A nanobody against a bacterial low-complexity protein

The binder covers a patch near the target's N-terminus, made of short helical stretches and the loops beside them. The patch offers acidic side chains, histidines and some nonpolar surface.

Target sequence: MPTPRIIDDGAYHCLRLADFEGFHEHIANRATVDFSNSDLRGVDLRAIDPRKVILRGAYLRDADLRGLDLRDAELEGCSLRHAQVSGTFFPANVSPQEIQNSVEYGTRVRTTDG

Starting nanobody: QVQLQESGGGSVQAGGSLRLSCVASGSIFRIILMDWYRQAPGKQRELVAGISRKGKTLYGDFVKGRFTISRDNAKNTVYLQMDSLKPEDTAVYYCAAHIRLRGGPPQKYWGHGTQVTVSS

Co-folded model of the target and the binder:
């Protein structure tokens, strides 16, 4: 079983600690941060700008994604078991069924733009 | 311009306790995160604990329940209380911090390390 990546990046560390002020300080002068395939389980992600944070393959079990606009995000390979997704906007290349399956069963999201 | 200095290391028998301290000094505008890492001979460095400016904490799986990280923002100091020590905890312990200098982005700084030796 693959293990989530633990990233040596202050923005990532702040986000996992729910230090949103510190997160924004770390990201202020950066175009993007790469959190792909990383451990974000149980993390409150509502403070992120989804255009700045790469989430491909991220472990989002129990994460809080409520209200996020993810329509421009890359979600291939993400796992969302028990994630909070009320009001979340998902990309057109991910079917509602893929999202529902991942939230209910933890299956990895597959995109259709292959 | 920024120095991190660890103290409090030493030798202790299994089951004992140690308290590590690390003081940050220099041209510091703000310390965002303070962390403890450790590295045993022949092993990769691993996160022991981290603490945010507001006191939120994170621990490595192997230390949950035995170690406690805390921080005194007025003294720019982070502490690691280590209880119920095991021989497997023998390592050099490093302080790390994410610090902003005036006019700059956060950068990561490392201390020189302090040896902890736990004998059976």
């Amino acid at each position: 079983m693959p293990t989530p990546r633990i990233i040596d990046d202050g923005a990532y560390h702040c986000l996992r600690l729910a230090d949103f002020e510190g997160f924004h300080e770390h990201i202020a002068n950066r175009a993007t941060v790469d959190f792909s395939n990383s451990d974000l389980r149980g993390v409150d992600l509502r403070a992120i700008d989804p255009r700045k944070v790469i989430l491909r393959g991220a472990y989002l079990r129990d994460a809080d994604l409520r209200g996020l606009d993810l329509r421009d995000a890359e979600l291939e390979g993400c796992s969302l078991r028990h994630a909070q997704v009320s009001g979340t906007f998902f990309p057109a290349n991910v079917s509602p069924q893929e999202i529902q399956n991942s939230v209910e069963y933890g299956t990895r999201v597959r995109t259709t733009d292959g | 311009q920024v120095q991190l200095q660890e103290s409090g290391g030493g030798s202790v028998q299994a089951g004992g306790s140690l308290r590590l301290s690390c003081v940050a000094s220099g041209s510091i505008f703000r310390i965002i995160l303070m962390d403890w890492y450790r590295q045993a001979p022949g092993k990769q460095r691993e996160l022991v604990a981290g603490i945010s400016r507001k006191g939120k904490t994170l621990y490595g799986d192997f230390v949950k329940g035995r170690f406690t990280i805390s921080r005194d923002n007025a003294k720019n100091t982070v502490y690691l209380q280590m209880d119920s020590l095991k021989p497997e905890d023998t390592a050099v312990y490093y302080c790390a911090a994410h610090i902003r200098l005036r006019g700059g982005p956060p950068q990561k700084y490392w201390g020189h390390g302090t040896q902890v030796t736990v004998s059976s």

Residues are numbered sequentially along each chain, not by an antibody scheme. All structures here, and all verdicts on binding, come from computation rather than measurement. Each candidate is one mutation of the current lead, which at first is the starting nanobody.

In CDR3, the binder's R100 forms a salt bridge with target E25. Is R to N at position 100 expected to keep, gain or lose binding?

Result: Likely to lose binding. No reliable pose emerges, perhaps because a neutral amide offers no charge to this acidic surface.

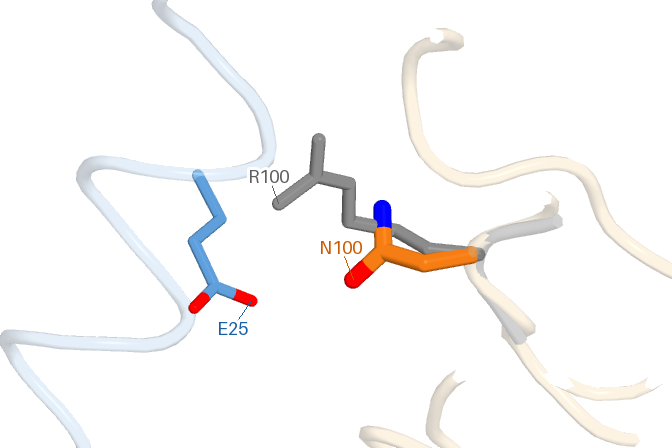
R to N at position 100 beside target E25, with the old side chain gray, the new one orange and target residues blue. Throughout, dashed lines are the polar contacts of just the one model drawn; the text follows the consensus of the predictions, so the two can differ.

In CDR2, the binder's T57 grazes target L17. Is there any binding penalty from T to G at position 57?

Result: None; a bonus is predicted, and this becomes the current lead. Glycine also only grazes L17, so contacts do not explain the gain. Removing a branched side chain may ease the backbone.

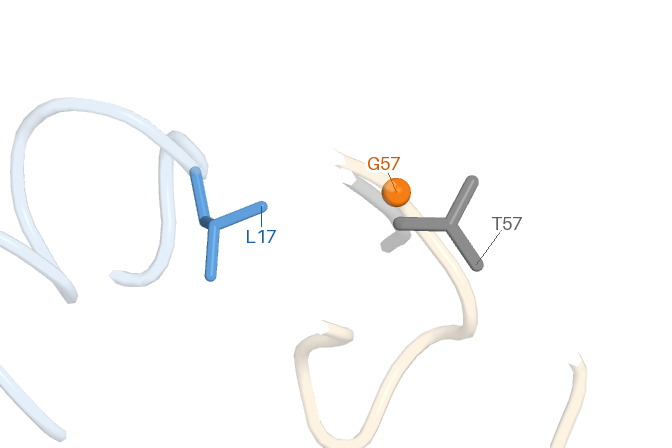
T to G at position 57, with target L17.

Next door, the binder's K56 rests against target L17. Is K to R at position 56 a downgrade from the current lead?

Result: Yes, a predicted downgrade. Arginine keeps the charge but settles on target A18 instead, suggesting that contact with L17 matters more.

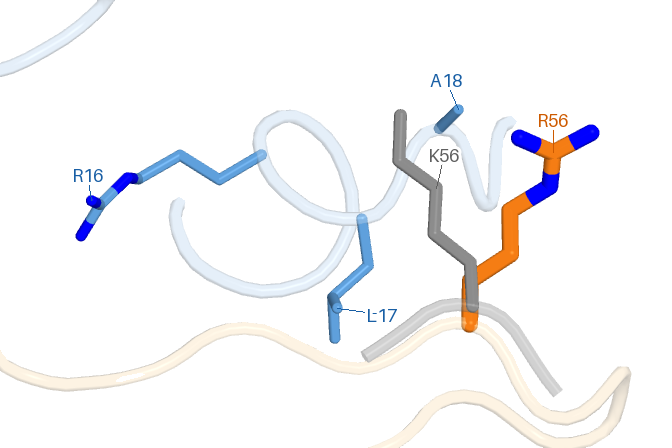
K to R at position 56, with target R16, L17 and A18.

How does K to N at position 56, the same lysine lying on target L17, compare with the current lead?

Result: It probably matches it, and K56 stays. Asparagine hydrogen-bonds to the backbone of L17, which may make up for the lost packing.

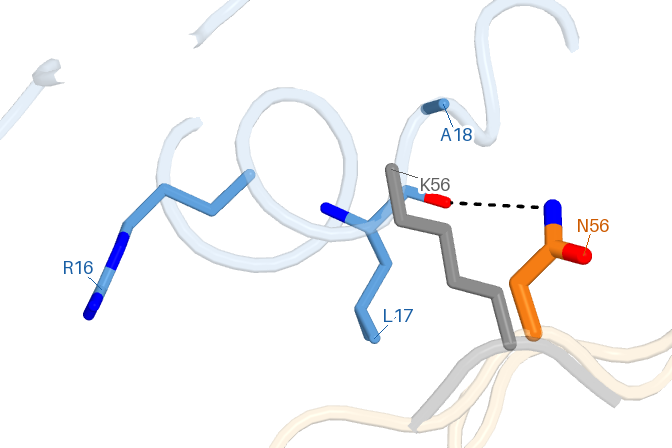
K to N at position 56, with target R16, L17 and A18.

Back at the binder arginine paired with target E25, should R to H at position 100 keep, gain or lose binding?

Result: A large loss is likely, and the model cannot place the binder with confidence. Histidine is shorter and mostly uncharged, so it may suit the acidic surroundings poorly.

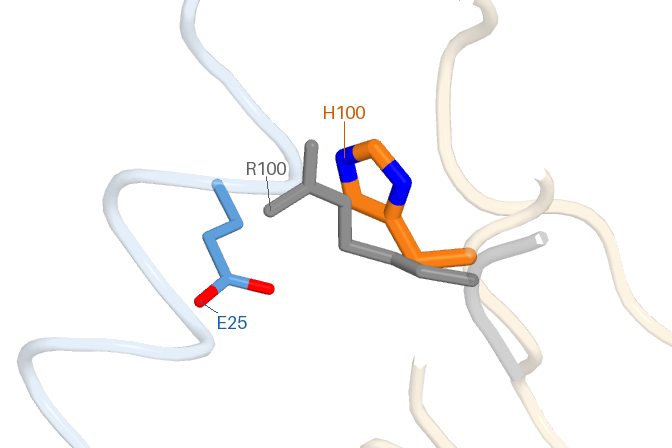
R to H at position 100, with target E25.

The current lead's G57 makes only glancing contact with target L17. Any penalty from G to S at position 57?

Result: None is predicted, and no bonus either, so glycine stays. Serine likewise skims L17. The position seems to prefer small, unbranched residues.

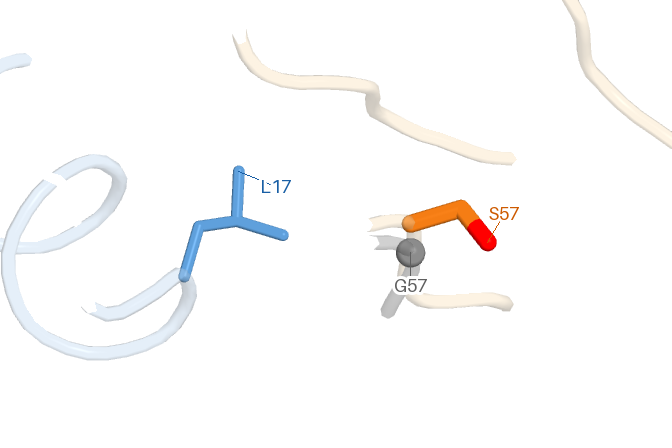
G to S at position 57, with target L17.

In CDR3, the binder's H98 lies against target H26 and hydrogen-bonds to it. Would H to K at position 98 be a downgrade?

Result: Yes, a steep one in the prediction, with no trustworthy pose. A long, charged side chain may be hard to fit beside H26.

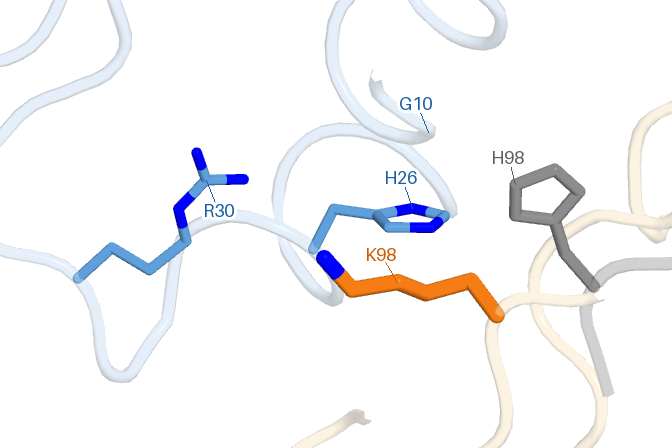
H to K at position 98, with target G10, H26 and R30.

Also in CDR3, the binder's P106 sits against target E25 and H26. How does P to T at position 106 compare with the current lead?

Result: It probably underperforms by a wide margin, and the docking becomes uncertain. Proline's ring may both supply the contact and hold the loop in shape.

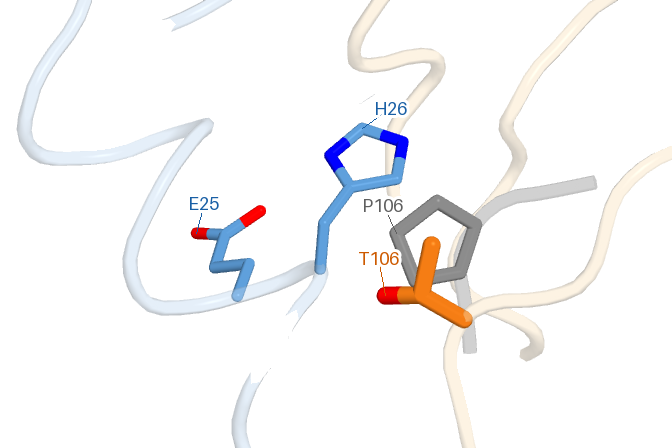
P to T at position 106, with target E25 and H26.

The binder's I51, in CDR2, hardly reaches target L17. Is I to L at position 51 expected to keep, gain or lose binding?

Result: Likely to lose a great deal, with no dependable pose. So faint a contact cannot explain this; isoleucine's shape may support CDR2 from within.

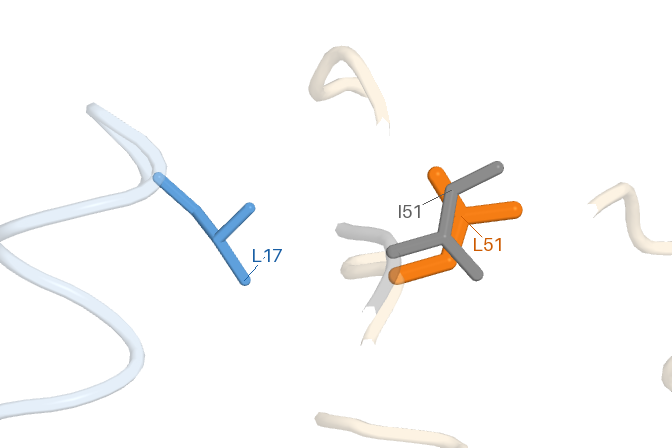
I to L at position 51, with target L17.

Consider again the salt bridge from binder R100 to target E25. Any penalty from R to K at position 100?

Result: Neither penalty nor bonus is predicted, and arginine stays. Lysine holds no lasting target contact, yet succeeds where asparagine and histidine falter. Positive charge near the acidic patch may therefore count for more than the particular bridge.

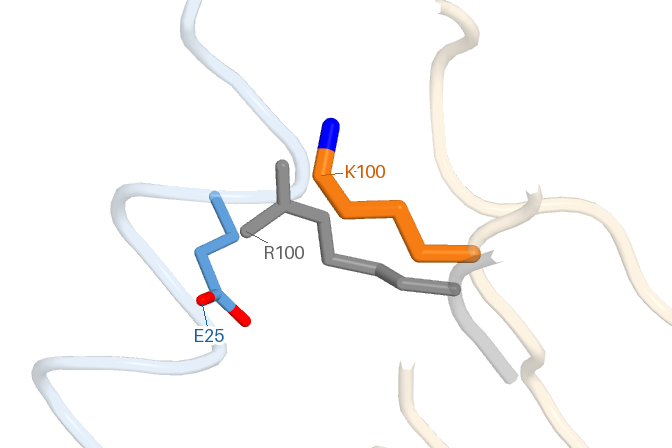
R to K at position 100, with target E25.

Is P to I at position 106, replacing the binder proline that rests on target E25 and H26, a downgrade?

Result: Yes, a large predicted downgrade, again without a reliable pose. Nonpolar isoleucine fares as poorly as threonine, which points to proline's shape and rigidity.

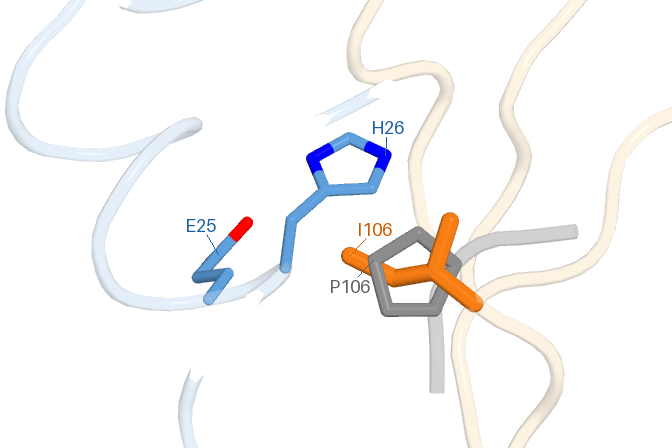
P to I at position 106, with target E25 and H26.

The binder's D35, in CDR1, just brushes target H13. How does D to Y at position 35 measure up against the current lead?

Result: It probably outperforms it, and takes over as the current lead. Tyrosine packs against H13, while binder L33 gains contact with target G10 and binder L58 loses contact with target R16. The aromatic ring plausibly fills space that aspartate left open.

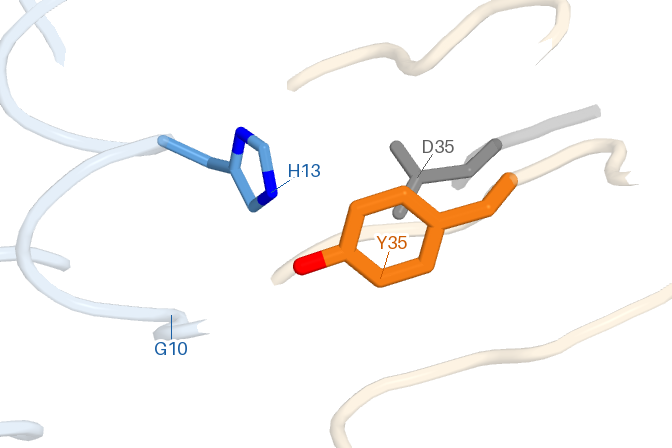
D to Y at position 35, with target G10 and H13.

In CDR2, the binder's L58 leans on target L17. Should L to I at position 58 keep, gain or lose binding?

Result: Likely to lose binding. Isoleucine still meets L17, so the contacts give no clear reason; its earlier branch may fit less snugly.

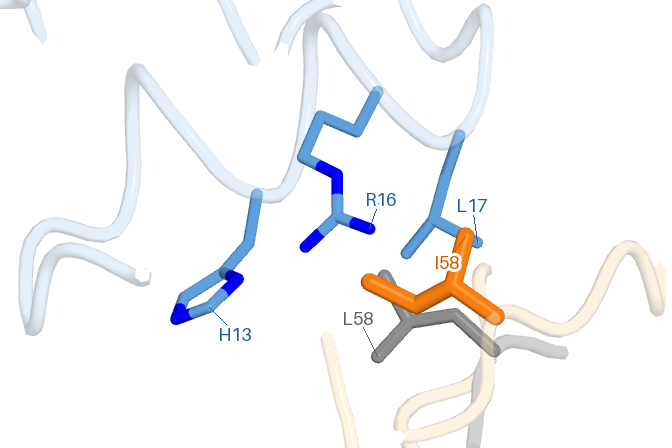
L to I at position 58, with target H13, R16 and L17.

In the current lead, H98 presses against target H26. Any penalty from H to S at position 98?

Result: None; a large bonus is predicted, making this the current lead. Serine hydrogen-bonds to H26. Binder Y35 adds a hydrogen bond to target H13, and the binder's framework Y37 now packs against target D8 and hydrogen-bonds to it. A smaller residue may let this face settle closer, which also fits the poor showing of lysine.

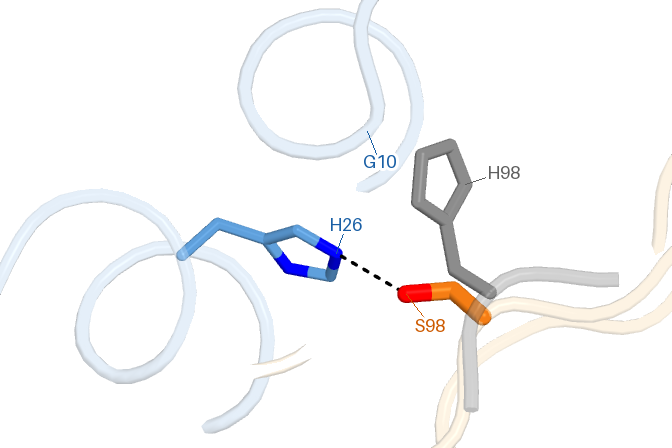
H to S at position 98, with target G10 and H26.

The binder's K54, in CDR2, has no consistent partner on the target. Is K to N at position 54 a downgrade?

Result: No, essentially a lateral move in the prediction, so K54 stays. Asparagine hydrogen-bonds to the backbone of target L17, and binder L33 picks up target H13. These gains may merely repay the cost of displacing water.

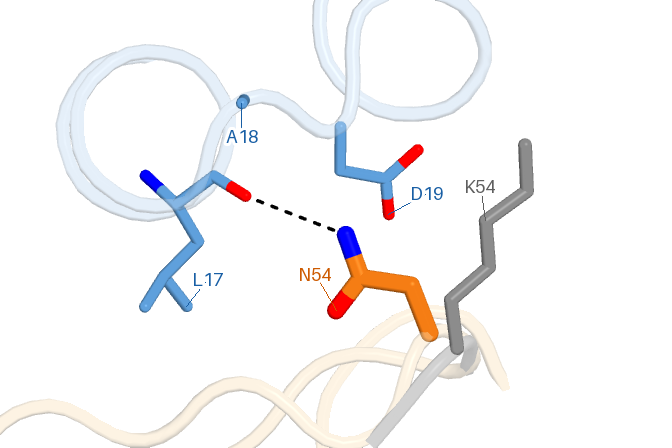
K to N at position 54, with target L17, A18 and D19.

Binder R53 begins in a salt bridge with target E21 but has no stable contact in the current lead. How does R to Q at position 53 compare?

Result: It probably matches the current lead, which is retained. Glutamine only skims target D19 and E25, so little seems to rest on this side chain.

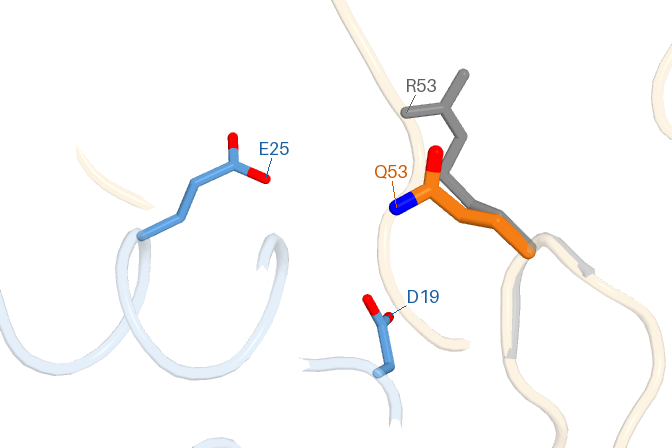
R to Q at position 53, with target D19 and E25.

In CDR1, the binder's R30 forms a salt bridge with target E25. Is R to K at position 30 expected to keep, gain or lose binding?

Result: Likely to keep it, and arginine stays. Lysine bridges to target E21 and E25 and lies against E25. Either positive side chain appears to serve.

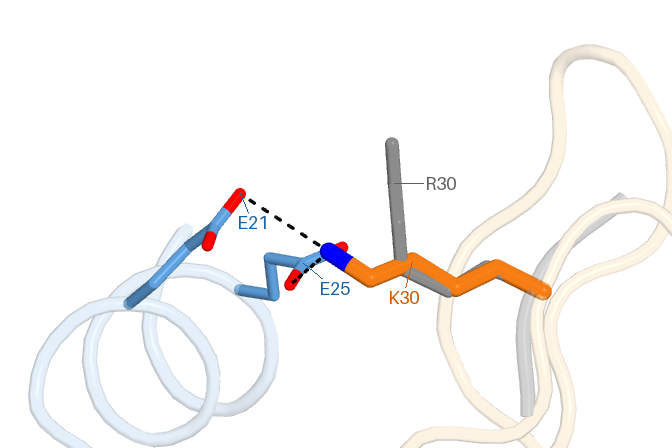
R to K at position 30, with target E21 and E25.

The best design overall carries T to G at position 57, D to Y at position 35 and H to S at position 98. It is predicted to bind far better than the start, with a confidently modelled interface.

Final nanobody: QVQLQESGGGSVQAGGSLRLSCVASGSIFRIILMYWYRQAPGKQRELVAGISRKGKGLYGDFVKGRFTISRDNAKNTVYLQMDSLKPEDTAVYYCAASIRLRGGPPQKYWGHGTQVTVSS

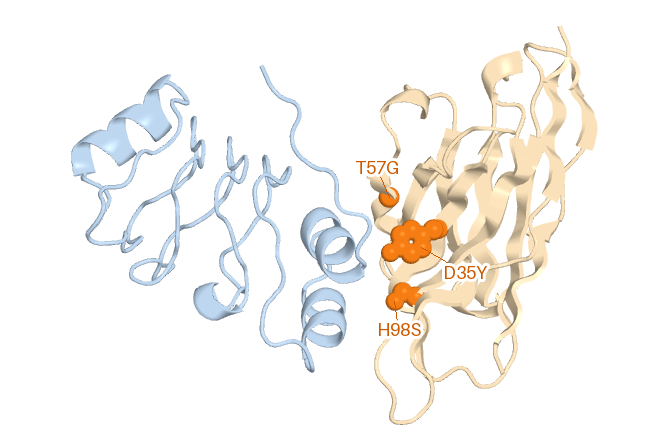
The whole final complex, with the target pale blue, the binder pale orange and side chains that differ from the start as orange spheres.

What, then, does this target want? The predictions favor positive charge facing its acids: arginine or lysine at binder positions 30 and 100 near E25, with binder K108 paired to D8. They favor tyrosine at binder position 35 against target H13, a small serine at 98 beside target H26, and proline at 106 over target E25 and H26. Binder I32, L33 and Y37 add packing in the model, though none is varied.

Around target L17, where binder S52 also sits, they favor leucine at binder position 58, lysine or asparagine at 56, and glycine or serine at 57. Binder positions 53 and 54 tolerate the neutral amides tried. The predictions argue against asparagine or histidine at 100, lysine at 98, threonine or isoleucine at 106, arginine at 56, and exchanging isoleucine and leucine at 51 or 58.